The target is TAPETUM DETERMINANT 1, a small protein from flowering plants. The site considered here consists mostly of loops, bordered by strand residues, and it mixes exposed hydrophobic side chains with basic ones. The binder is a 76-residue minibinder built largely from strands.

Target sequence: MELNPVSSEKKSINSTAKKNTFSATHRKLLIIGREGEEKEKLANPNRIWSDNCSILDIVISQGATEPLPNGIPTYTVEIMNACIAGCNISRIHVNCGWFSSARLINPRVFKRLQFDDCLVNDGKPLVYGHTISFQYANTFRYPISVSSIAC

Starting binder sequence: MLIDVEVIPGHPVQTFYFDFPDYILEIIVILDPKTGEVTDIIAVIWKDDGDAPFKEVEVRVGDKVYRVPVEVEKLN

The two are predicted to dock like this:
């Protein structure tokens, strides 16, 4: 079936790709020479080791799964927080190229924000030991690796 | 409403998201891998509750505009 487009002469399109970034919150990394943040500068001993989470604490695996009925391959992706210190990890971004899927994926689970930047779990904390899982459908497998996180 | 999508050559399946205050609109464009022509467009509104705010969306791909019915999915 052919889609019948309605031709348009309008050139001024103001639709924009918009990104709702989860606001770069104040995870200020500071260290300040200023004294206004003295309590934080005096090292929060309870929080020093919370900066010890790393991208290695997020484990990503994917494997081929049964193709769609029309033959398009599918892949199941699992993203797990394996921080043995029990840390929760938020604002997980992954490199994902031009990730796209013919199979619907809940955008609060996984969505591409821009080229090579996909957001996991809507930026919300992934609790230690928990796994996000989803399937995508496309003609090739996307390499997916962690690009940034917040502790 | 009219949604403009810029397809990337060489990718037969392309997904786009448009964030709005109360819902997310997802557009999936399917291209013929041999000709690059649009063969299907899927439009989905993701929201927590309630009916879709509209039943159909116009999607512009290049210089052509397509009228696409909207499906609704729950975010939760």
């Amino acid at each position: 079936m052919e889609l019948n487009p309605v031709s348009s002469e309008k050139k001024s399109i103001n639709s924009t790709a918009k990104k709702n970034t989860f606001s770069a919150t104040h995870r200020k990394l500071l260290i300040i020479g200023r004294e206004g943040e003295e309590k934080e500068k005096l090292a929060n001993p309870n929080r020093i080791w919370s900066d010890n989470c790393s991208i290695l604490d997020i484990v990503i695996s994917q494997g081929a799964t049964e193709p769609l009925p029309n033959g398009i391959p599918t892949y199941t992706v699992e993203i797990m927080n394996a921080c043995i210190a029990g840390c929760n990890i938020s604002r997980i971004h992954v490199n994902c190229g031009w990730f796209s899927s013919a199979r619907l994926i809940n955008p609060r689970v996984f969505k591409r924000l821009q080229f090579d930047d996909c957001l996991v779990n809507d930026g919300k904390p992934l609790v230690y030991g928990h796994t996000i899982s989803f399937q995508y459908a496309n003609t090739f497998r996307y390499p997916i690796s962690v690009s940034s996180i917040a502790c | 409403m009219l949604i403009d999508v810029e397809v990337i050559p060489g990718h037969p399946v392309q997904t786009f998201y448009f964030d709005f205050p109360d819902y997310i609109l997802e557009i999936i464009v399917i291209l013929d891998p041999k000709t690059g022509e649009v063969t299907d467009i899927i439009a989905v509104i993701w929201k927590d509750d309630g009916d879709a705010p509209f039943k159909e969306v116009e999607v512009r791909v290049g210089d052509k505009v397509y009228r696409v019915p909207v499906e609704v999915e729950k975010l939760n």

At the outset, strand 2 of the binder runs along the site. Its V13 lies against target S101, A102 and N138, its T15 hydrogen-bonds to target S100, S101 and R112, its Y17 covers target P107 and K111, and its D19 forms a salt bridge with that lysine. Binder I24, V44, W46, D48, E73 and L75 meet the target loop from L104 to R108, while binder I8 and H11 rest on target W98.

All structures and binding effects described here are computed rather than measured. Each mutant is made from, and compared with, the best binder so far, called the parent.

Binding by the L75E+N76D mutant is predicted to trail far behind that of the parent. In the binder's terminal loop, L75 touches target P107 and R108 and makes a backbone hydrogen bond to target N106. Glutamate keeps that bond and gains a salt bridge to R108, but leaves P107. Binder residue 76 only grazes R108 in either form. Two added carboxylates may cost more in desolvation than one salt bridge repays, though their effects cannot be separated. Both changes are discarded.

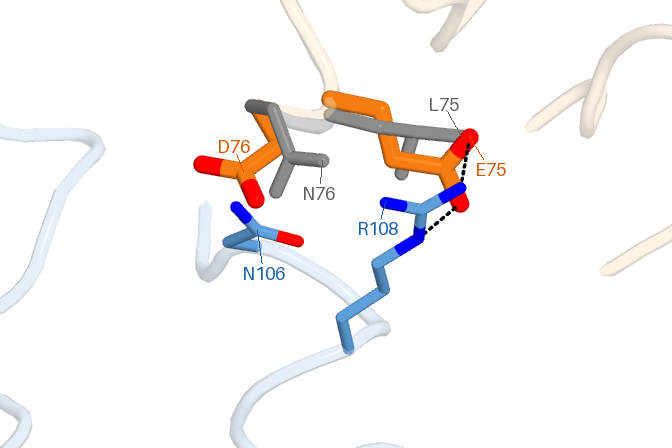
L75E+N76D beside target N106 and R108, with the parent laid onto the new pose, old side chains in gray, new ones in orange and target residues in blue. Only one of the repeated predictions is pictured each time, with dashes for its possible hydrogen bonds; the text follows the consensus of the predictions, so the two can differ.

Mutant W46N has a far lower predicted affinity than the parent. On binder strand 4, the tryptophan spans target L104, I105, N106 and P107, whereas asparagine reaches only P107, and the pose shifts. A small polar amide probably cannot replace the broad indole ring over this largely nonpolar stretch, so W46 stays.

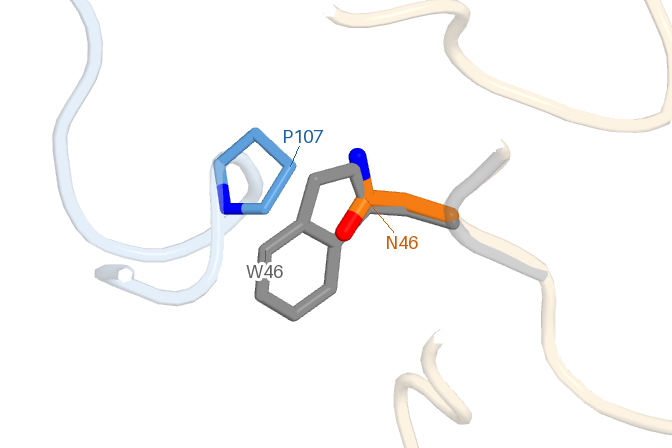
W46N beside target P107, with the parent laid onto the new pose.

With W46L+K64Y, the binder is predicted to grip the target far less well. No reliable pose emerges, so the new contacts are unknown. Binder K64, on strand 6, has no steady contact in the parent, which makes the loss of the tryptophan over target L104 to P107 the likelier cause. If so, hydrophobicity without the ring's breadth is insufficient, although the pair does not isolate this. The parent is retained.

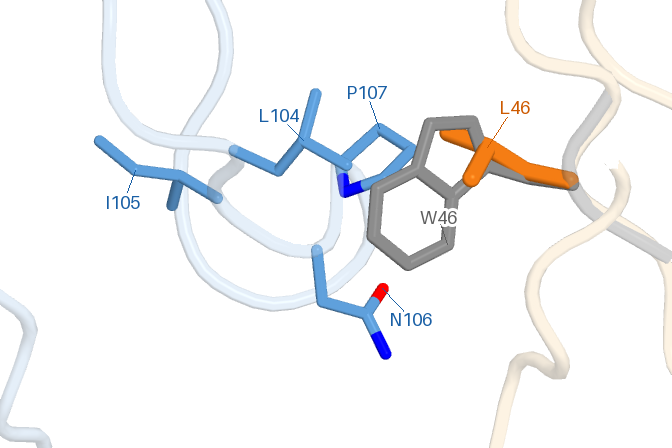
W46L laid onto the parent's pose, with target L104, I105, N106 and P107.

With D4I+E26K, the binder is expected to bind much less avidly, and again it cannot be placed with confidence. In the parent, D4 on strand 1 has no lasting target contact, and E26 on strand 3 only brushes target L104 and I105. The changes remove one negative charge and reverse another, but these sparse contacts do not explain the loss. Neither is kept.

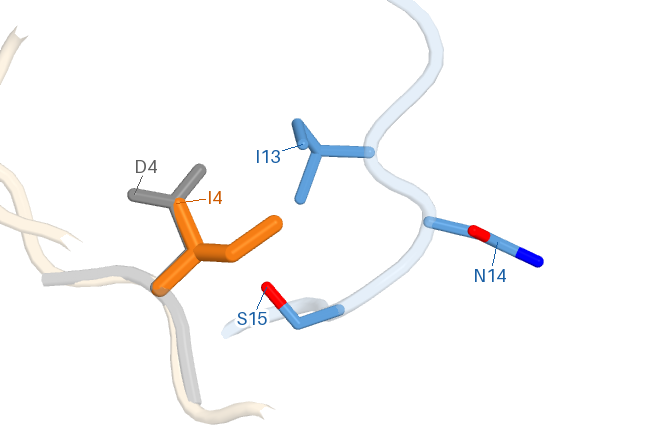
D4I laid onto the parent's pose, with target I13, N14 and S15.

After Y17T+L75I, the computed affinity is about the same. Threonine on binder strand 2 gives up the tyrosine's packing against target P107 and K111, and only skims K111 and R112. Isoleucine at binder position 75 also leaves P107, but preserves the backbone bond to target N106 and the contact with R108. Neither binder position seems to need the proline contact. With no gain, the parent stands.

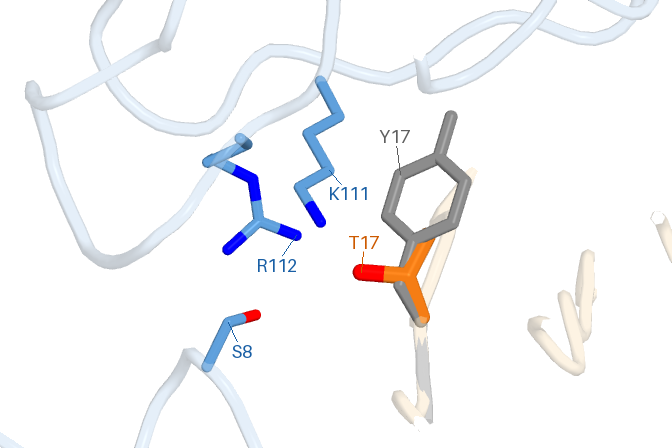
Y17T with target S8, K111 and R112, the parent superimposed on the new pose.

For E26T+I42R, the prediction is a gain in affinity. Threonine at binder position 26 loses the glutamate's faint contact with target L104 and I105. On strand 4, where I42 made no steady contact, arginine now lies against target L104, and the pose shifts. Its long aliphatic stem may help cover the leucine, or removing a nearby carboxylate may help, so neither change can take sole credit. This mutant becomes the parent.

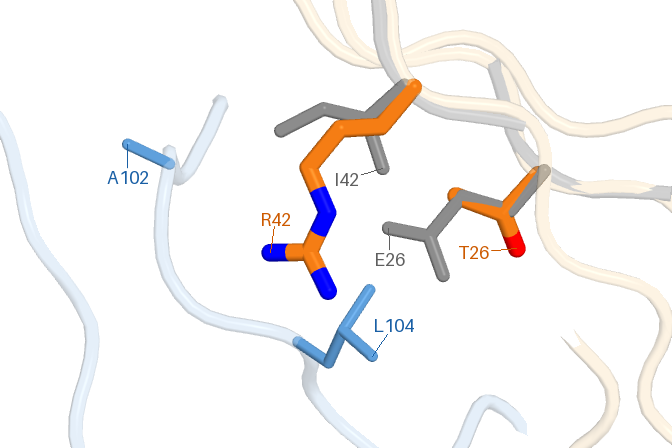
E26T+I42R near target A102 and L104, with the parent laid onto the new pose.

Binding by the T15Q+I30S mutant is predicted to fall far short of the new parent's. Glutamine at binder position 15 keeps hydrogen bonds to target S100 and S101 and adds one to the R103 backbone, but loses the packing on S100 and the backbone bond to R112. On strand 3, I30S removes a light touch on target A102. Binder V13 also rearranges its contacts, and binder D48 loses its salt bridge to target R108. The longer glutamine may disturb the seating of strand 2, although I30S could contribute. Both are dropped.

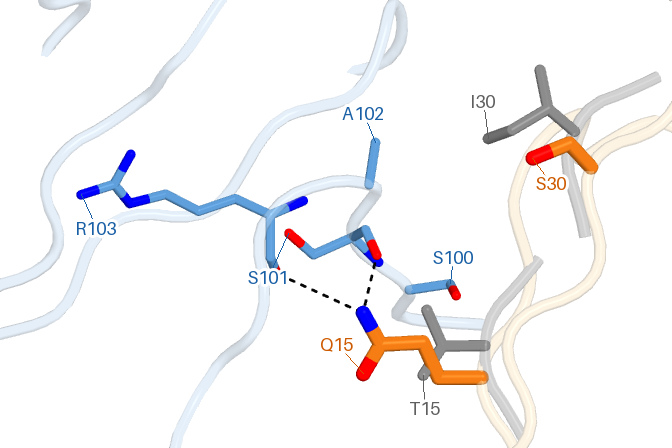
T15Q+I30S with target S100, S101, A102 and R103.

Mutant I3V has a predicted affinity similar to the parent's. The change removes one carbon from a side chain on binder strand 1. Although the pose shifts, neither residue holds a contact with the target, which fits the neutral result. The parent keeps I3.

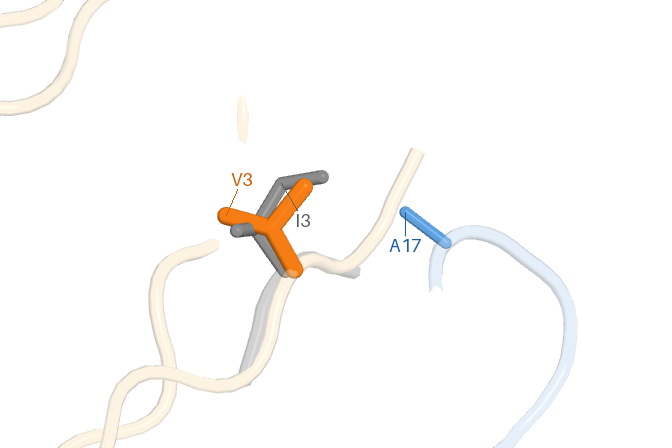
I3V and target A17, with the parent superimposed on the new pose.

With V13I, the modelled binder grips the target better. In the parent, this strand 2 valine touches target S100, S101, A102 and N138. Isoleucine keeps the last three and, as the pose shifts, exchanges S100 for target I72. The added carbon probably helps by reaching a hydrophobic partner while preserving the beta-branching that suits a strand. Here the gain belongs to a single change, and it is carried forward.

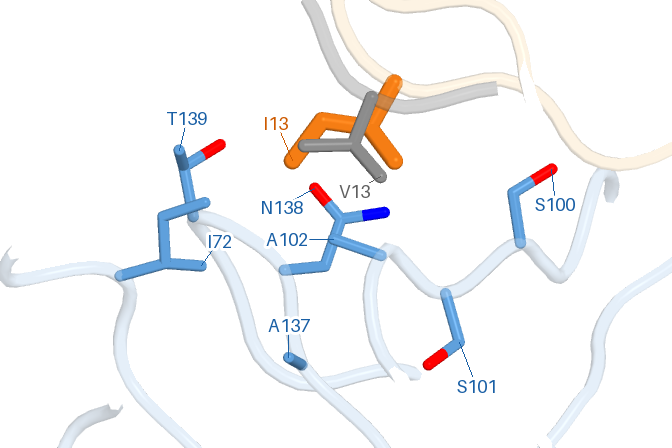
V13I among target I72, S100, S101, A102, A137, N138 and T139.

With D4Q+R42K, the binder is expected to bind much as before. Binder position 4 still has no steady contact. Lysine at position 42 loses the arginine's contact with target L104, and binder E73 also leaves that leucine, while binder N76 gains a hydrogen bond to target R108. These effects may offset each other, or the arginine contact may matter little. The parent is unchanged.

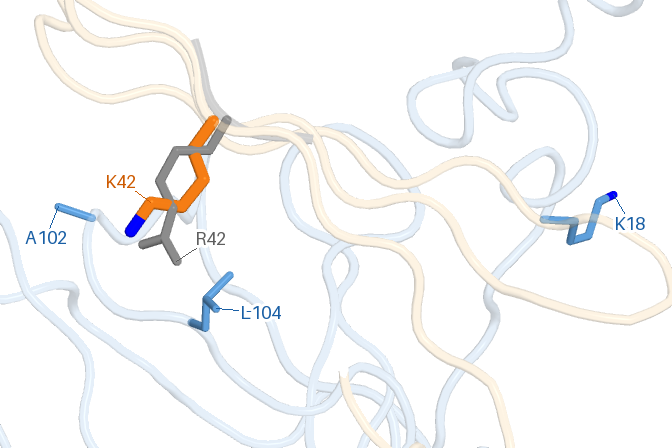
R42K with target K18, A102 and L104.

After T15S+Y17V, the predicted affinity is higher, and the binder adopts a different pose. Serine preserves the threonine's backbone bonds to target S100 and R112, its packing on S100 and its bond to the S101 backbone, losing only contact with target N14. Valine stays against target K111 but gives up the tyrosine's contacts with target T16 and P107. Smaller side chains may let strand 2 settle more comfortably, though the contacts alone do not account for the gain. The two changes enter the parent together.

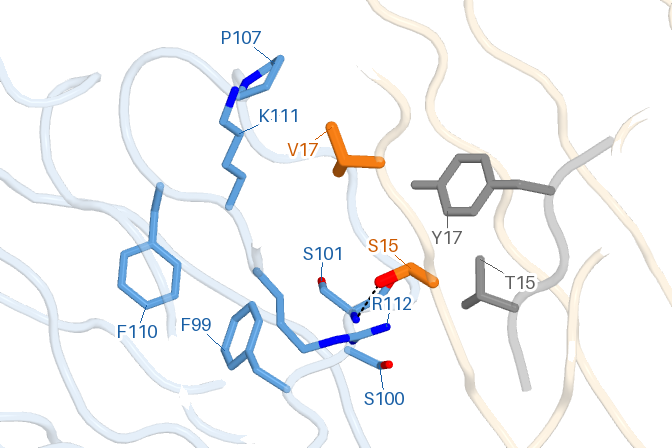
T15S+Y17V with target residues including S100, S101, P107, K111 and R112.

For I8M+I24V, the prediction is little effect on affinity. Methionine in the binder loop rests on target W98 as isoleucine did, and valine on strand 3 still meets target P107. Both positions appear to accept another nonpolar side chain. The salt bridge between binder D48 and target R108 returns without a net benefit, and the changes are not adopted.

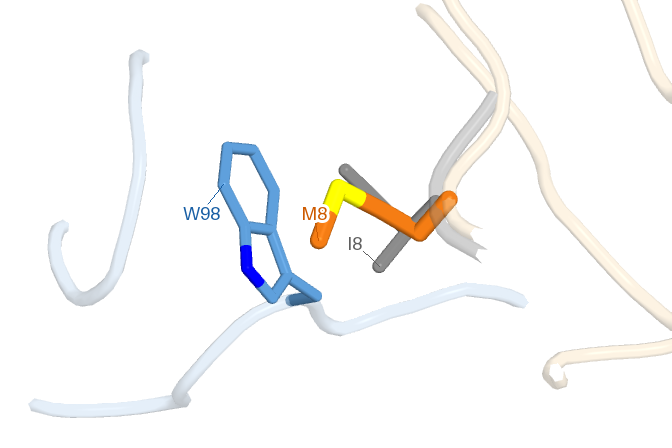
I8M beside target W98.

Binding by the L2R+V38P mutant is predicted to resemble that of the parent. These binder positions, on strands 1 and 4, have no steady target contact before or after. A new charge and a proline are substantial chemical changes, but they are probably tolerated because they fall outside the interface. Neither is carried forward.

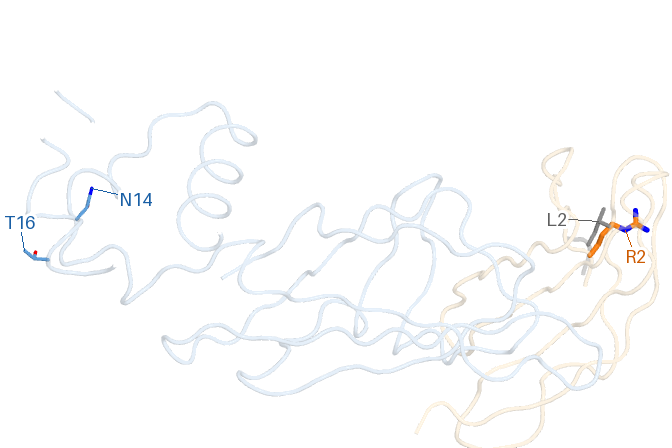
L2R with target N14 and T16.

Mutant I8L+L75F has a computed affinity close to the parent's. Leucine maintains the contact with target W98. Phenylalanine reproduces the backbone bond to target N106 and the packing against P107 and R108, and binder D48 again pairs with R108. The aromatic ring finds no new partner, which may be why its extra bulk brings no evident advantage. The parent stays.

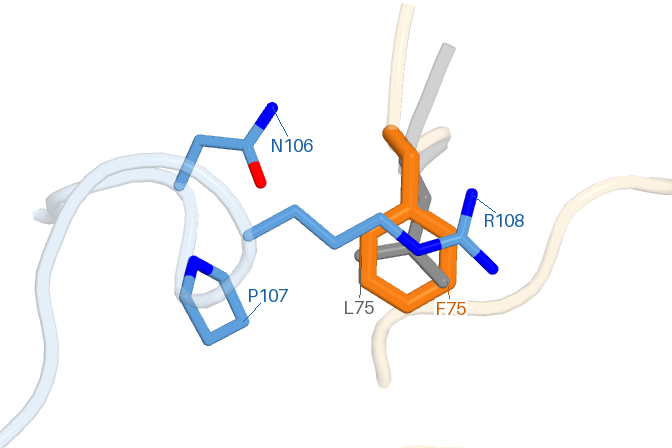
L75F beside target N106, P107 and R108.

With I3V+Q14M, the binder is predicted to grip about as well as before. Binder position 3 remains out of contact. On strand 2, Q14 only grazes target S100, whereas methionine lies against target W98. Binder H11 also gains contact with W98, while binder I13 loses target S101. Further coverage of this tryptophan seems to bring little overall, and the mutant is set aside.

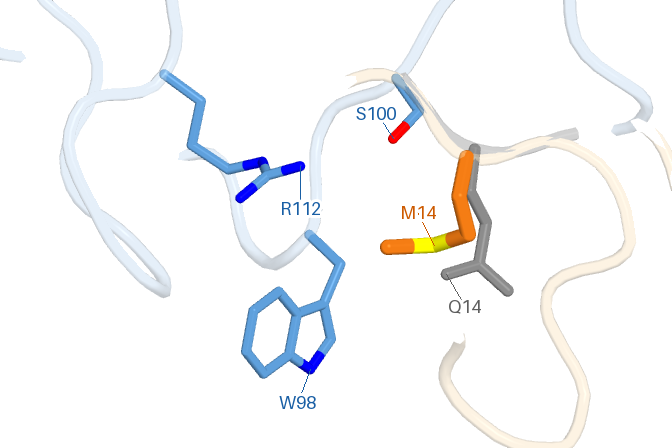
Q14M with target W98, S100 and R112, the parent laid onto the new pose.

With Q14N, the binder is expected to bind about as avidly as the parent. The shorter amide brushes target S100 just as glutamine does, and binder I13 picks up a contact with S100 as the pose shifts. The side chain at binder position 14 appears to contribute little, and Q14 is retained.

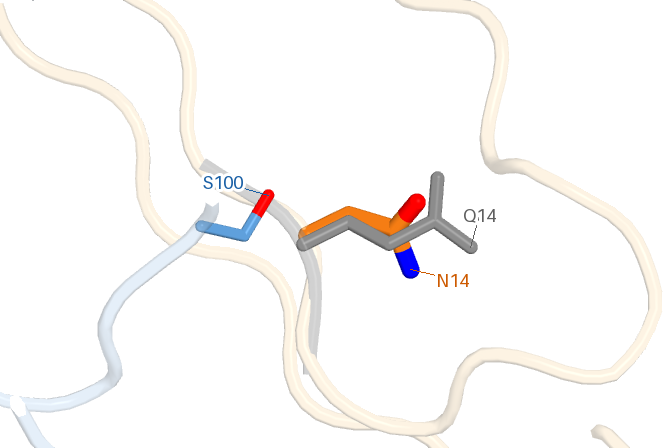
Q14N beside target S100.

The best design overall carries V13I+T15S+Y17V+E26T+I42R. It is predicted to bind far better than the starting binder, and its interface is modelled with confidence.

Final binder sequence: MLIDVEVIPGHPIQSFVFDFPDYILTIIVILDPKTGEVTDIRAVIWKDDGDAPFKEVEVRVGDKVYRVPVEVEKLN

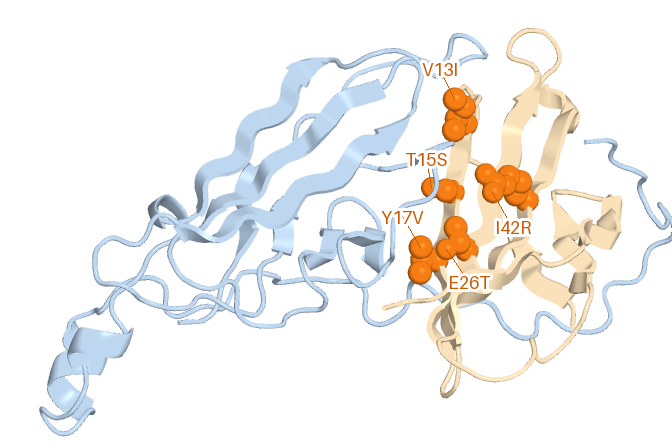
The final complex, with the target in pale blue, the binder in pale orange and the side chains that differ from the start as orange spheres.

The predictions favor a binder that holds this target in two adjoining places. Along binder strand 2, they favor isoleucine at position 13 to reach target I72 and A102, and a small hydroxyl residue at 15 that preserves the hydrogen bonds to target S100, S101 and R112. Serine there does best in combination with a compact valine at 17, beside the salt bridge from binder D19 to target K111. Over target L104 to R108, they favor the broad ring of binder W46, surrounded in the best design by nonpolar I24, I28, V44 and L75 and supported by the T26 and R42 pair. Binder positions 8, 24 and 75 tolerate the other hydrophobic side chains tried.

The predictions disfavor a smaller replacement for binder W46. They also disfavor the acidic terminus of L75E+N76D, the longer position 15 side chain in T15Q+I30S, and D4I+E26K, although each of these is known only as a pair. Extra salt bridges to target R108 and extra packing on target W98 come with no predicted gain.